Designing a minibinder against gluconokinase

The target is gluconokinase from Hyphomicrobiales, possibly a single domain of it: MTVAGSNRVCPSFILVMGVSGSGKTSVAHRLVARLDGVFIEADDFHPQSNIALMSAGKALDDDHRWPWLKAVAEAALKAAADHPGYVVIACSALKRIYRDRLRKMIGPMLIVHLNGPKQLIQERLSSRRAHFMPPTLLESQFATLEPLEDDEQGFEVSIDQPVEQIVESICAHLVDAGTV

The starting design is a 74-residue helical minibinder: NIMTKEELEEILEKRIEEKAKEIGRNTNYVLGWLRPGKEKVMNEIYKEYKQLKTDEEREKLIDKEVDDILGLDE

Modelled complex:
């Protein structure tokens, strides 16, 4: 029995995490197309006050994040109720406690950490006109980042490769997990 | 011939909305980033747009900018 071969398609949640500029949206969008799933972009669920802080170069604190994470979880659950199959969430989810909050609200999920050197990510962000990330905000994100722990269900993938290779790695991992 | 800056801005916003809907996003986040710096961003895009020689190159620029704004170029 494979995940794709189930007679009853149960929702499966994938969290694509990483700092700004790691490629979360691109990877999640491509993965959804490959899996015929539903895409949730966590950034779409920020209240306007959070957006104003971030665009002014200010990092959010956790009081800003909790309502946002709740909205993300609610959107993911609604998508799962409306559509059989995979729900793929692009969300920074930099601290373990953020991932724990999502998991408590949503249920089990596979976590994919898109990881790469700060300089590579900084180069990617500097090439964008409309989503300019000040260096201090990117530094804050790296300082905040807590890598996946051994008791979390997930893995890291290097961003120093084409998006298609990242997606292939994730898909290969899904096949292996489905055979366990 | 070539569009004005205002016409290019209108086309970009329309295509951002259309692409966001296609991929299951809304535009609240990305437009929130744009508002504080929109004039500067549009000036930079328009400068490149005017320097291009073919409609094909101009369409590619527009597609690239829409993808960048929506985070699809990574």
């Amino acid at each position: 029995m494979t995940v794709a071969g189930s007679n009853r398609v149960c929702p499966s949640f994938i969290l694509v995490m990483g700092v700004s500029g790691s490629g979360k949206t691109s990877v999640a969008h491509r993965l959804v197309a490959r899996l015929d799933g539903v895409f949730i972009e966590a950034d779409d669920f920020h209240p306007q006050s959070n957006i104003a802080l971030m665009s002014a170069g200010k990092a959010l604190d956790d009081d800003h994040r909790w309502p946002w994470l709740k909205a993300v979880a609610e959107a993911a659950l609604k998508a799962a109720a409306d559509h059989p199959g995979y729900v793929v969430i692009a969300c920074s989810a930099l601290k373990r406690i953020y991932r724990d909050r999502l998991r408590k609200m949503i249920g089990p999920m596979l976590i994919v950490h898109l990881n790469g050197p700060k300089q590579l990510i900084q180069e990617r962000l500097s090439s964008r006109r409309a989503h300019f990330m000040p260096p201090t905000l990117l530094e804050s994100q790296f300082a905040t980042l807590e890598p996946l722990e051994d008791d979390e269900q997930g893995f890291e993938v290097s961003i120093d490769q084409p998006v298609e290779q990242i997606v292939e790695s994730i898909c290969a991992h899904l096949v292996d997990a489905g055979t366990v | 011939n070539i569009m004005t800056k205002e016409e290019l801005e209108e086309i970009l916003e329309k295509r951002i909305e259309e692409k966001a809907k296609e991929i299951g996003r809304n535009t609240n986040y990305v437009l929130g980033w744009l508002r504080p710096g929109k004039e500067k961003v549009m000036n930079e895009i328009y400068k490149e747009y005017k320097q291009l020689k073919t409609d094909e190159e101009r369409e590619k620029l527009i597609d690239k900018e829409v993808d960048d704004i929506l985070g699809l170029d990574e």

The target site includes S26 and H29 on one helix, an acidic stretch around E41 and D44, a nonpolar patch at I51 and M54, and a loop bearing R128, R129 and F132. Every structure and outcome here is computed, and none is measured in an assay. Each round makes substitutions in the binder's parent sequence, the best design so far.

Problem 1. Binder E48 forms a salt bridge with target R129, G71 and L72 hydrogen-bond through their backbones to target S26, and L72 rests on target H29. Can E48R, G71P and L72A be regarded as beneficial for predicted binding?

Solution. No, they are very detrimental, and no reliable pose emerges. Arginine may repel target R129, proline restricts the backbone, and alanine offers less surface, but these effects cannot be separated.

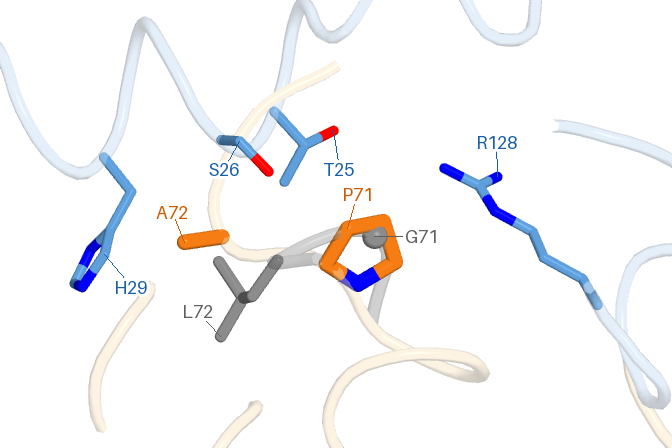
Binder L72A and G71P near target S26 and H29, with old side chains gray, new ones orange and target residues blue. In every panel, a dashed line is a polar contact in that particular model; the description keeps to bonds found in a majority of the models.

Problem 2. Binder E74 pairs with target R128, and its backbone bonds to target S26. Is E74D something we would regret ordering?

Solution. Not really; predicted binding is about unchanged, so the parent stays. The shorter acid only grazes target S26, R30 and V163, suggesting that the old contacts are dispensable.

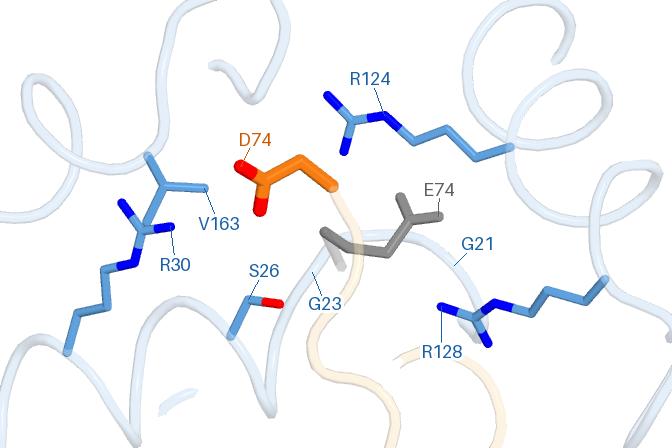
Binder E74D with target S26, R30, R128 and V163.

Problem 3. Binder W33 lies against target M54, S55 and H131, and L72 against target H29. True or false: W33D with L72A changes predicted binding very little.

Solution. False; it deteriorates sharply, leaving the pose uncertain. A charge probably suits the methionine surface poorly, though the shortened leucine may share the blame.

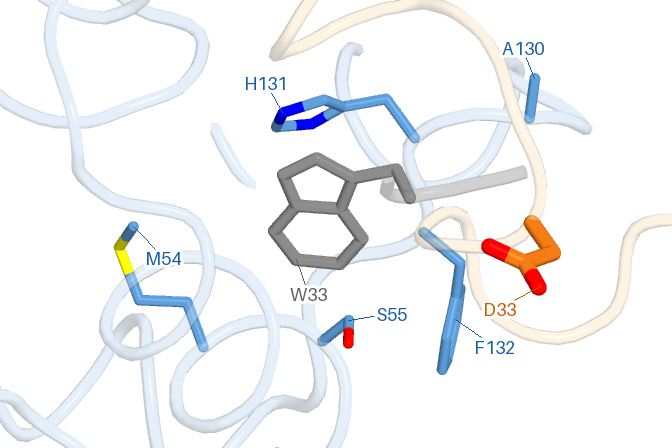
Binder W33D with target M54, S55 and H131.

Problem 4. Binder R25 lies along target F39 and E41 and pairs with target D44, while E48 meets target R129 and L72 meets target S26 and H29. Do R25L, E48D and L72M reduce predicted affinity?

Solution. Yes, they reduce it. Binder D48 keeps its salt bridge and M72 still touches both partners, but L25 loses target D44. The missing positive charge is a plausible cause.

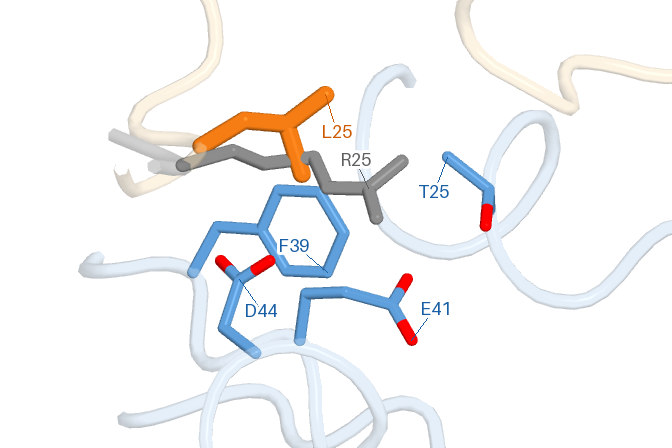
Binder R25L with target F39, E41 and D44.

Problem 5. Binder R25 engages the target's acidic stretch, P36 brushes target S55, and G71 bonds to target S26. Can R25Y, P36F and G71I be expected to benefit binding?

Solution. No, they are predicted to be highly detrimental, with no trustworthy pose. Tyrosine cannot supply the salt bridge, and replacing proline and glycine may disturb the binder's loops.

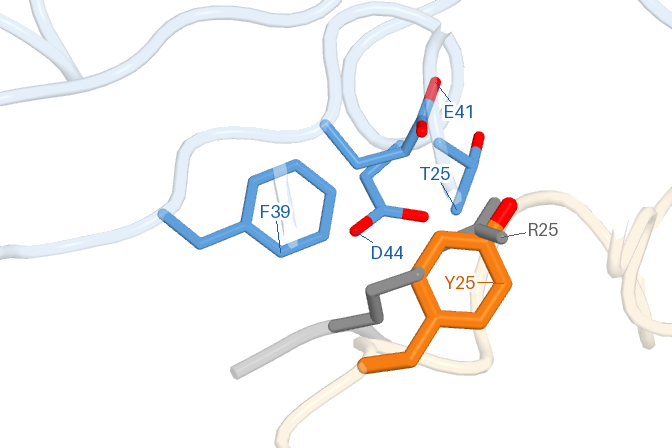
Binder R25Y with target F39, E41 and D44.

Problem 6. Binder R25 and E48 form salt bridges with target D44 and R129, respectively. Would we regret ordering R25K with E48K?

Solution. Probably; predicted binding gets much worse, and the binder finds no dependable placement. As in round 1, a positive charge replaces the partner of target R129, which makes repulsion a suspect without clearing R25K.

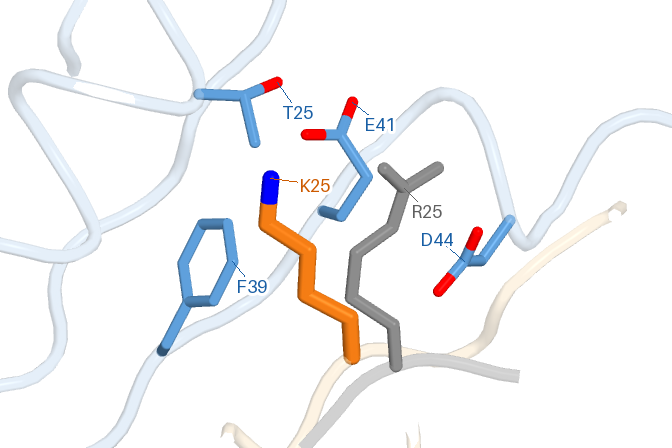
Binder R25K with target E41 and D44.

Problem 7. Binder Y29 contacts target D43, H46 and I51, while E44 and L70 just reach target R129 and T25, respectively. True or false: Y29I, E44D and L70K barely alter predicted binding.

Solution. False; it falls steeply, and the pose is unresolved. Losing the broad aromatic ring may matter most, although L70K could also unsettle the binder's fold.

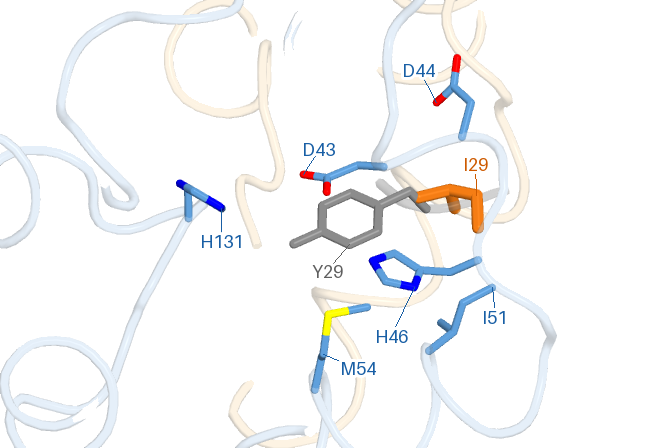
Binder Y29I with target D43, H46 and I51.

Problem 8. Binder N28 skims target I51, and E65 forms a salt bridge with target R129. Do N28Y and E65S lower predicted affinity?

Solution. Yes, they lower it. Binder Y28 finds no lasting partner, S65 hardly reaches target R129, and Y29 slips off target H46 and I51. Either the lost charge or that shift could explain the decline.

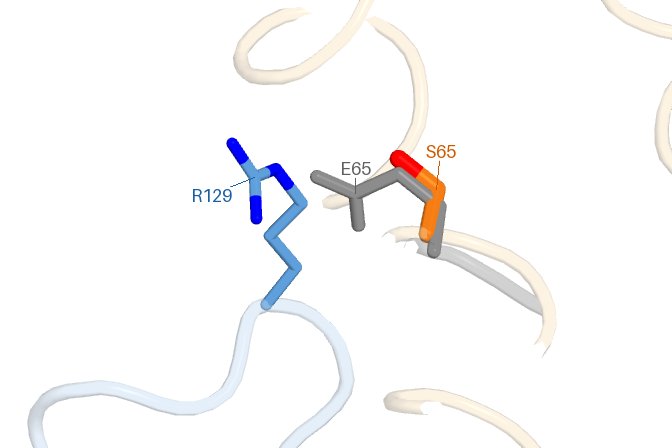
Binder E65S with target R129.

Problem 9. Binder N28 and D68 lightly touch target I51 and R128, respectively, and G37 has no regular partner. Are N28R, G37N and D68I beneficial for predicted engagement?

Solution. Yes, they are beneficial, and all three enter the parent sequence. Binder R28 hydrogen-bonds to the backbone of target D44 and H46, I68 settles against target R128, and N37 makes no persistent contact. Arginine's reach toward backbone carbonyls and isoleucine's added surface may together outweigh some lost bonding to target S26.

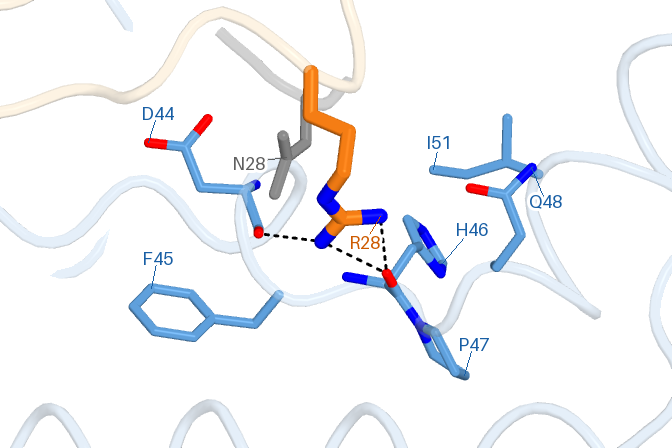
Binder N28R with target D44, H46 and I51.

Problem 10. Binder N26 contacts target D44, R28 bonds to the target backbone there, and E65 now only brushes target R129. Would we regret ordering N26H, R28Y and E65Q?

Solution. Probably; predicted binding gets far worse. Binder H26 preserves its contacts, Q65 grazes target A130, and Y28 moves to target Q48 and I51. Those new contacts may be poor compensation for arginine's backbone bonds, though the other substitutions could contribute.

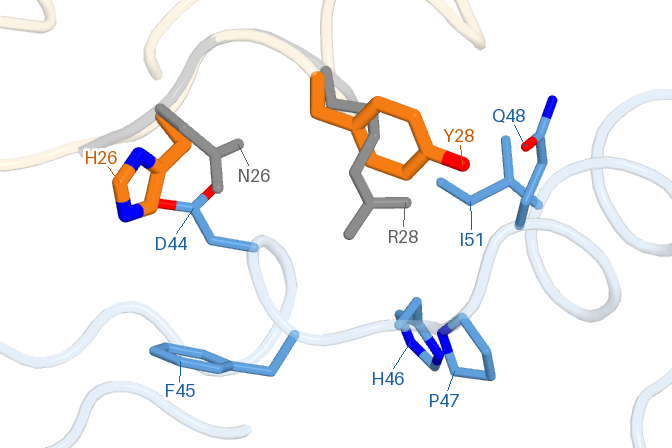
Binder R28Y and N26H with target D44, H46, Q48 and I51.

Problem 11. Binder P36 has no consistent target contact in this parent. True or false: P36K has little effect on predicted binding.

Solution. False; it deteriorates greatly. The lysine reaches target S55, while binder Y29 loses target H46 and V41 loses target A130. These contacts hardly explain so large a drop; perhaps proline holds the loop between two binder helices in shape.

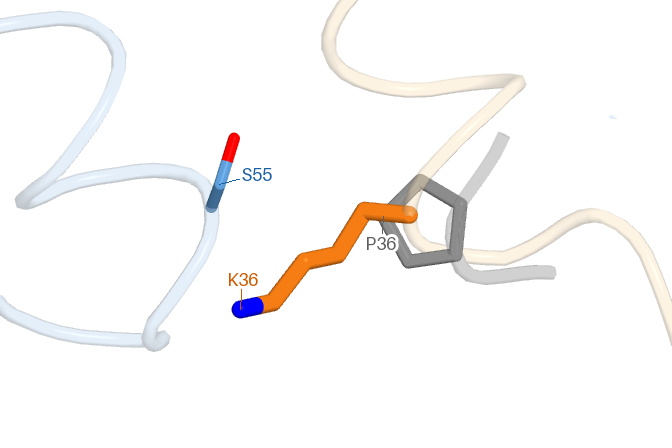
Binder P36K with target S55.

Problem 12. Binder R25 rests on target F39 and E41 and pairs with target D44. Does R25K alone reduce predicted affinity?

Solution. Yes, it reduces it. Lysine pairs with target E41 instead, leaving F39 and D44. Charge alone seems insufficient, and arginine's longer reach and flat guanidinium group probably fit better.

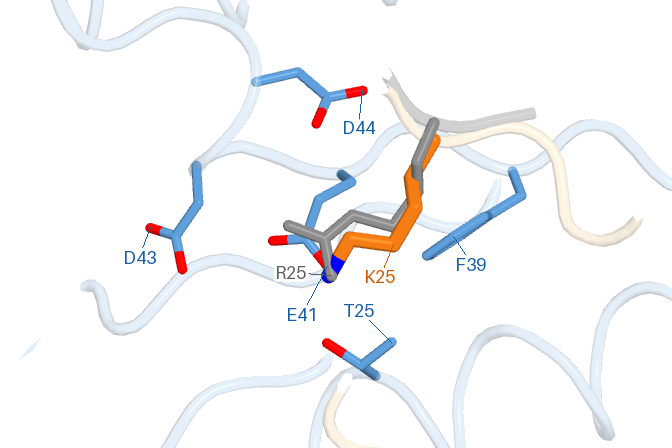
Binder R25K with target F39, E41 and D44.

Problem 13. Binder G32 lacks a stable partner, and E74 now pairs with target R124 and bonds to target S26. Can G32A with E74D be regarded as beneficial?

Solution. Yes, predicted binding improves, and both are carried forward. Binder A32 grazes target I51, while D74 pairs with target R30 and rests on V163, despite the target's like-charged E164 nearby. Alanine may steady the helix. E74D alone was neutral in an earlier parent, but that does not settle the credit here.

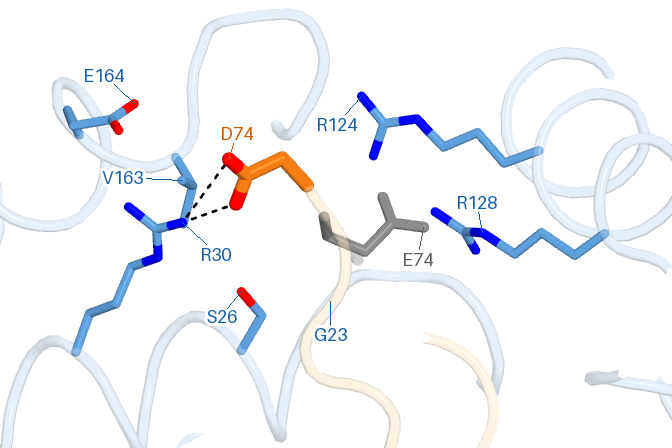
Binder E74D with target R30, R124, V163 and E164.

Problem 14. Binder N37 now touches target F132, E44 lies on target R129, and L70 skims target T25. Would we regret ordering N37D, E44Y and L70F?

Solution. Probably; predicted binding gets much worse. Binder D37 loses contact, Y44 turns to target H131, and F70 adds little. Binder W33 also leaves target M54 and S55, and E48 loses its salt bridge, suggesting a wider displacement.

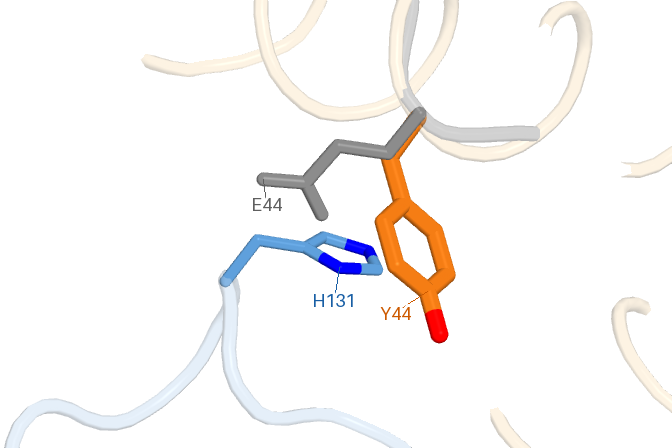
Binder E44Y with target H131.

Problem 15. Binder G24 brushes target F39 and D44, and R28 bonds to the backbone of target D44 and H46. True or false: G24L with R28N leaves predicted binding much the same.

Solution. False; it deteriorates severely, with no credible pose. The starting design tolerated asparagine at 28, so leucine crowding a glycine turn may be part of the explanation.

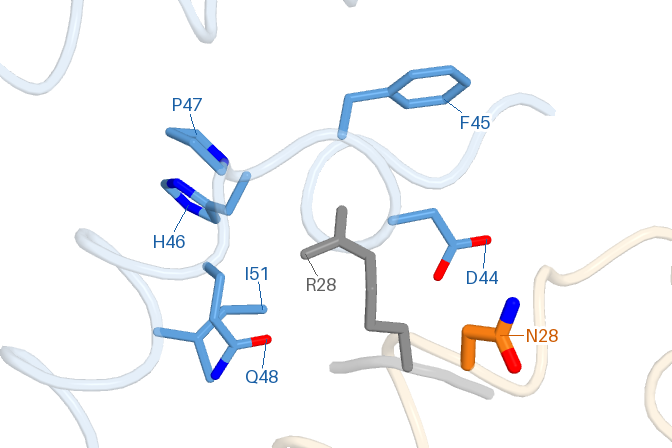
Binder R28N with target D44 and H46.

Problem 16. Binder W33 now lies against target M54, S55, P134 and L137. Does W33M reduce predicted affinity?

Solution. No, it raises it, and joins the parent sequence. Methionine keeps target M54 and S55 and reaches F132, while binder L72 regains its bond to target S26. A flexible nonpolar chain probably fits this patch better than a rigid ring.

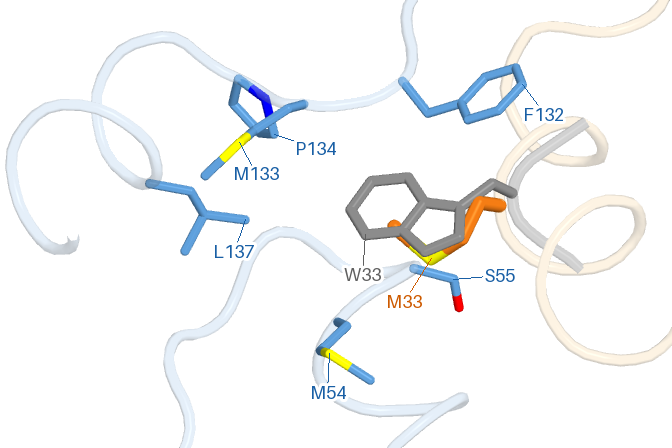
Binder W33M with target M54, S55 and F132.

Problem 17. Binder Y29 contacts target D43, H46 and M54, and D74 meets target R30 and V163. Are Y29W and D74V beneficial for predicted binding?

Solution. No, together they are inconsequential, and the parent stays. Tryptophan keeps the same partners, suggesting that either ring serves. Valine retains target V163, perhaps offsetting the lost salt bridge by removing repulsion from target E164.

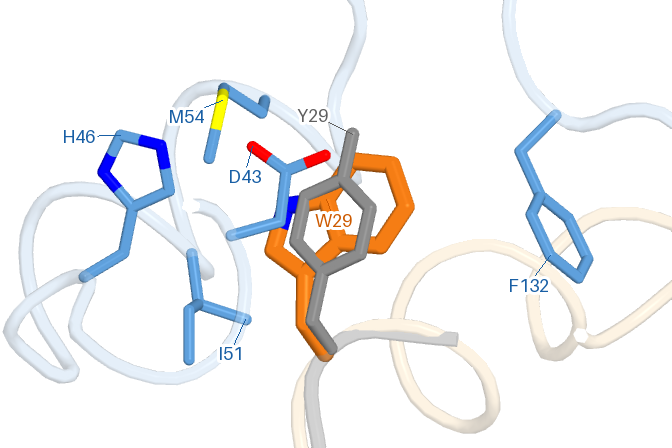
Binder Y29W with target D43, H46 and M54.

Problem 18. Binder V30 just reaches target F132, M33 covers target M54, S55 and F132, and D74 pairs with target R30. Would we regret ordering V30A, M33W and D74N?

Solution. Probably; predicted binding gets worse. Binder A30 loses contact, W33 retains only target M54, and N74 grazes target R124 and V163. This agrees with the preference for methionine in round 16, though all three substitutions may contribute.

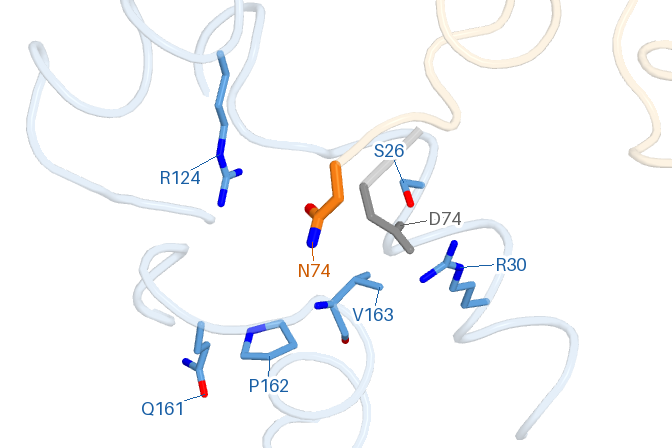
Binder D74N with target R30, R124 and V163.

The best design is the one from round 16, carrying N28R, G32A, W33M, G37N, D68I and E74D. It has a confidently modelled interface and is predicted to bind far better than the start: NIMTKEELEEILEKRIEEKAKEIGRNTRYVLAMLRPNKEKVMNEIYKEYKQLKTDEEREKLIDKEVDIILGLDD

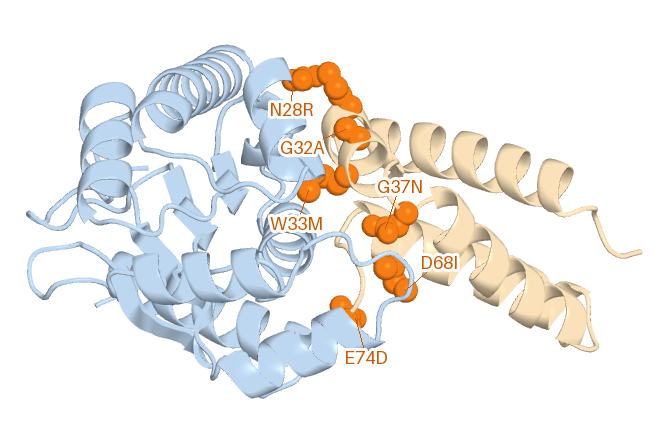
The final complex, with the target pale blue, the binder pale orange and side chains that differ from the start as orange spheres.

What does this target want from a binder? The predictions favor arginine at binder positions 25 and 28, one pairing with target D44 and the other reaching the target backbone beside it. They favor an aromatic ring at 29 against target H46 and M54, and methionine at 33 between target M54 and F132. Acids at binder 48 and 65 suit target R129, isoleucine at 68 lies on target R128, and G71 and L72 hold the tail against target S26 and H29. Binder position 74 appears comparatively tolerant.

The clearest substitutions to avoid are lysine for R25 or P36, each predicted to weaken binding on its own. Evidence from combined substitutions also argues, less firmly, against positive charge facing target R129, an acid at binder 33, and bulky or rigid replacements for the loop glycines G24 and G71.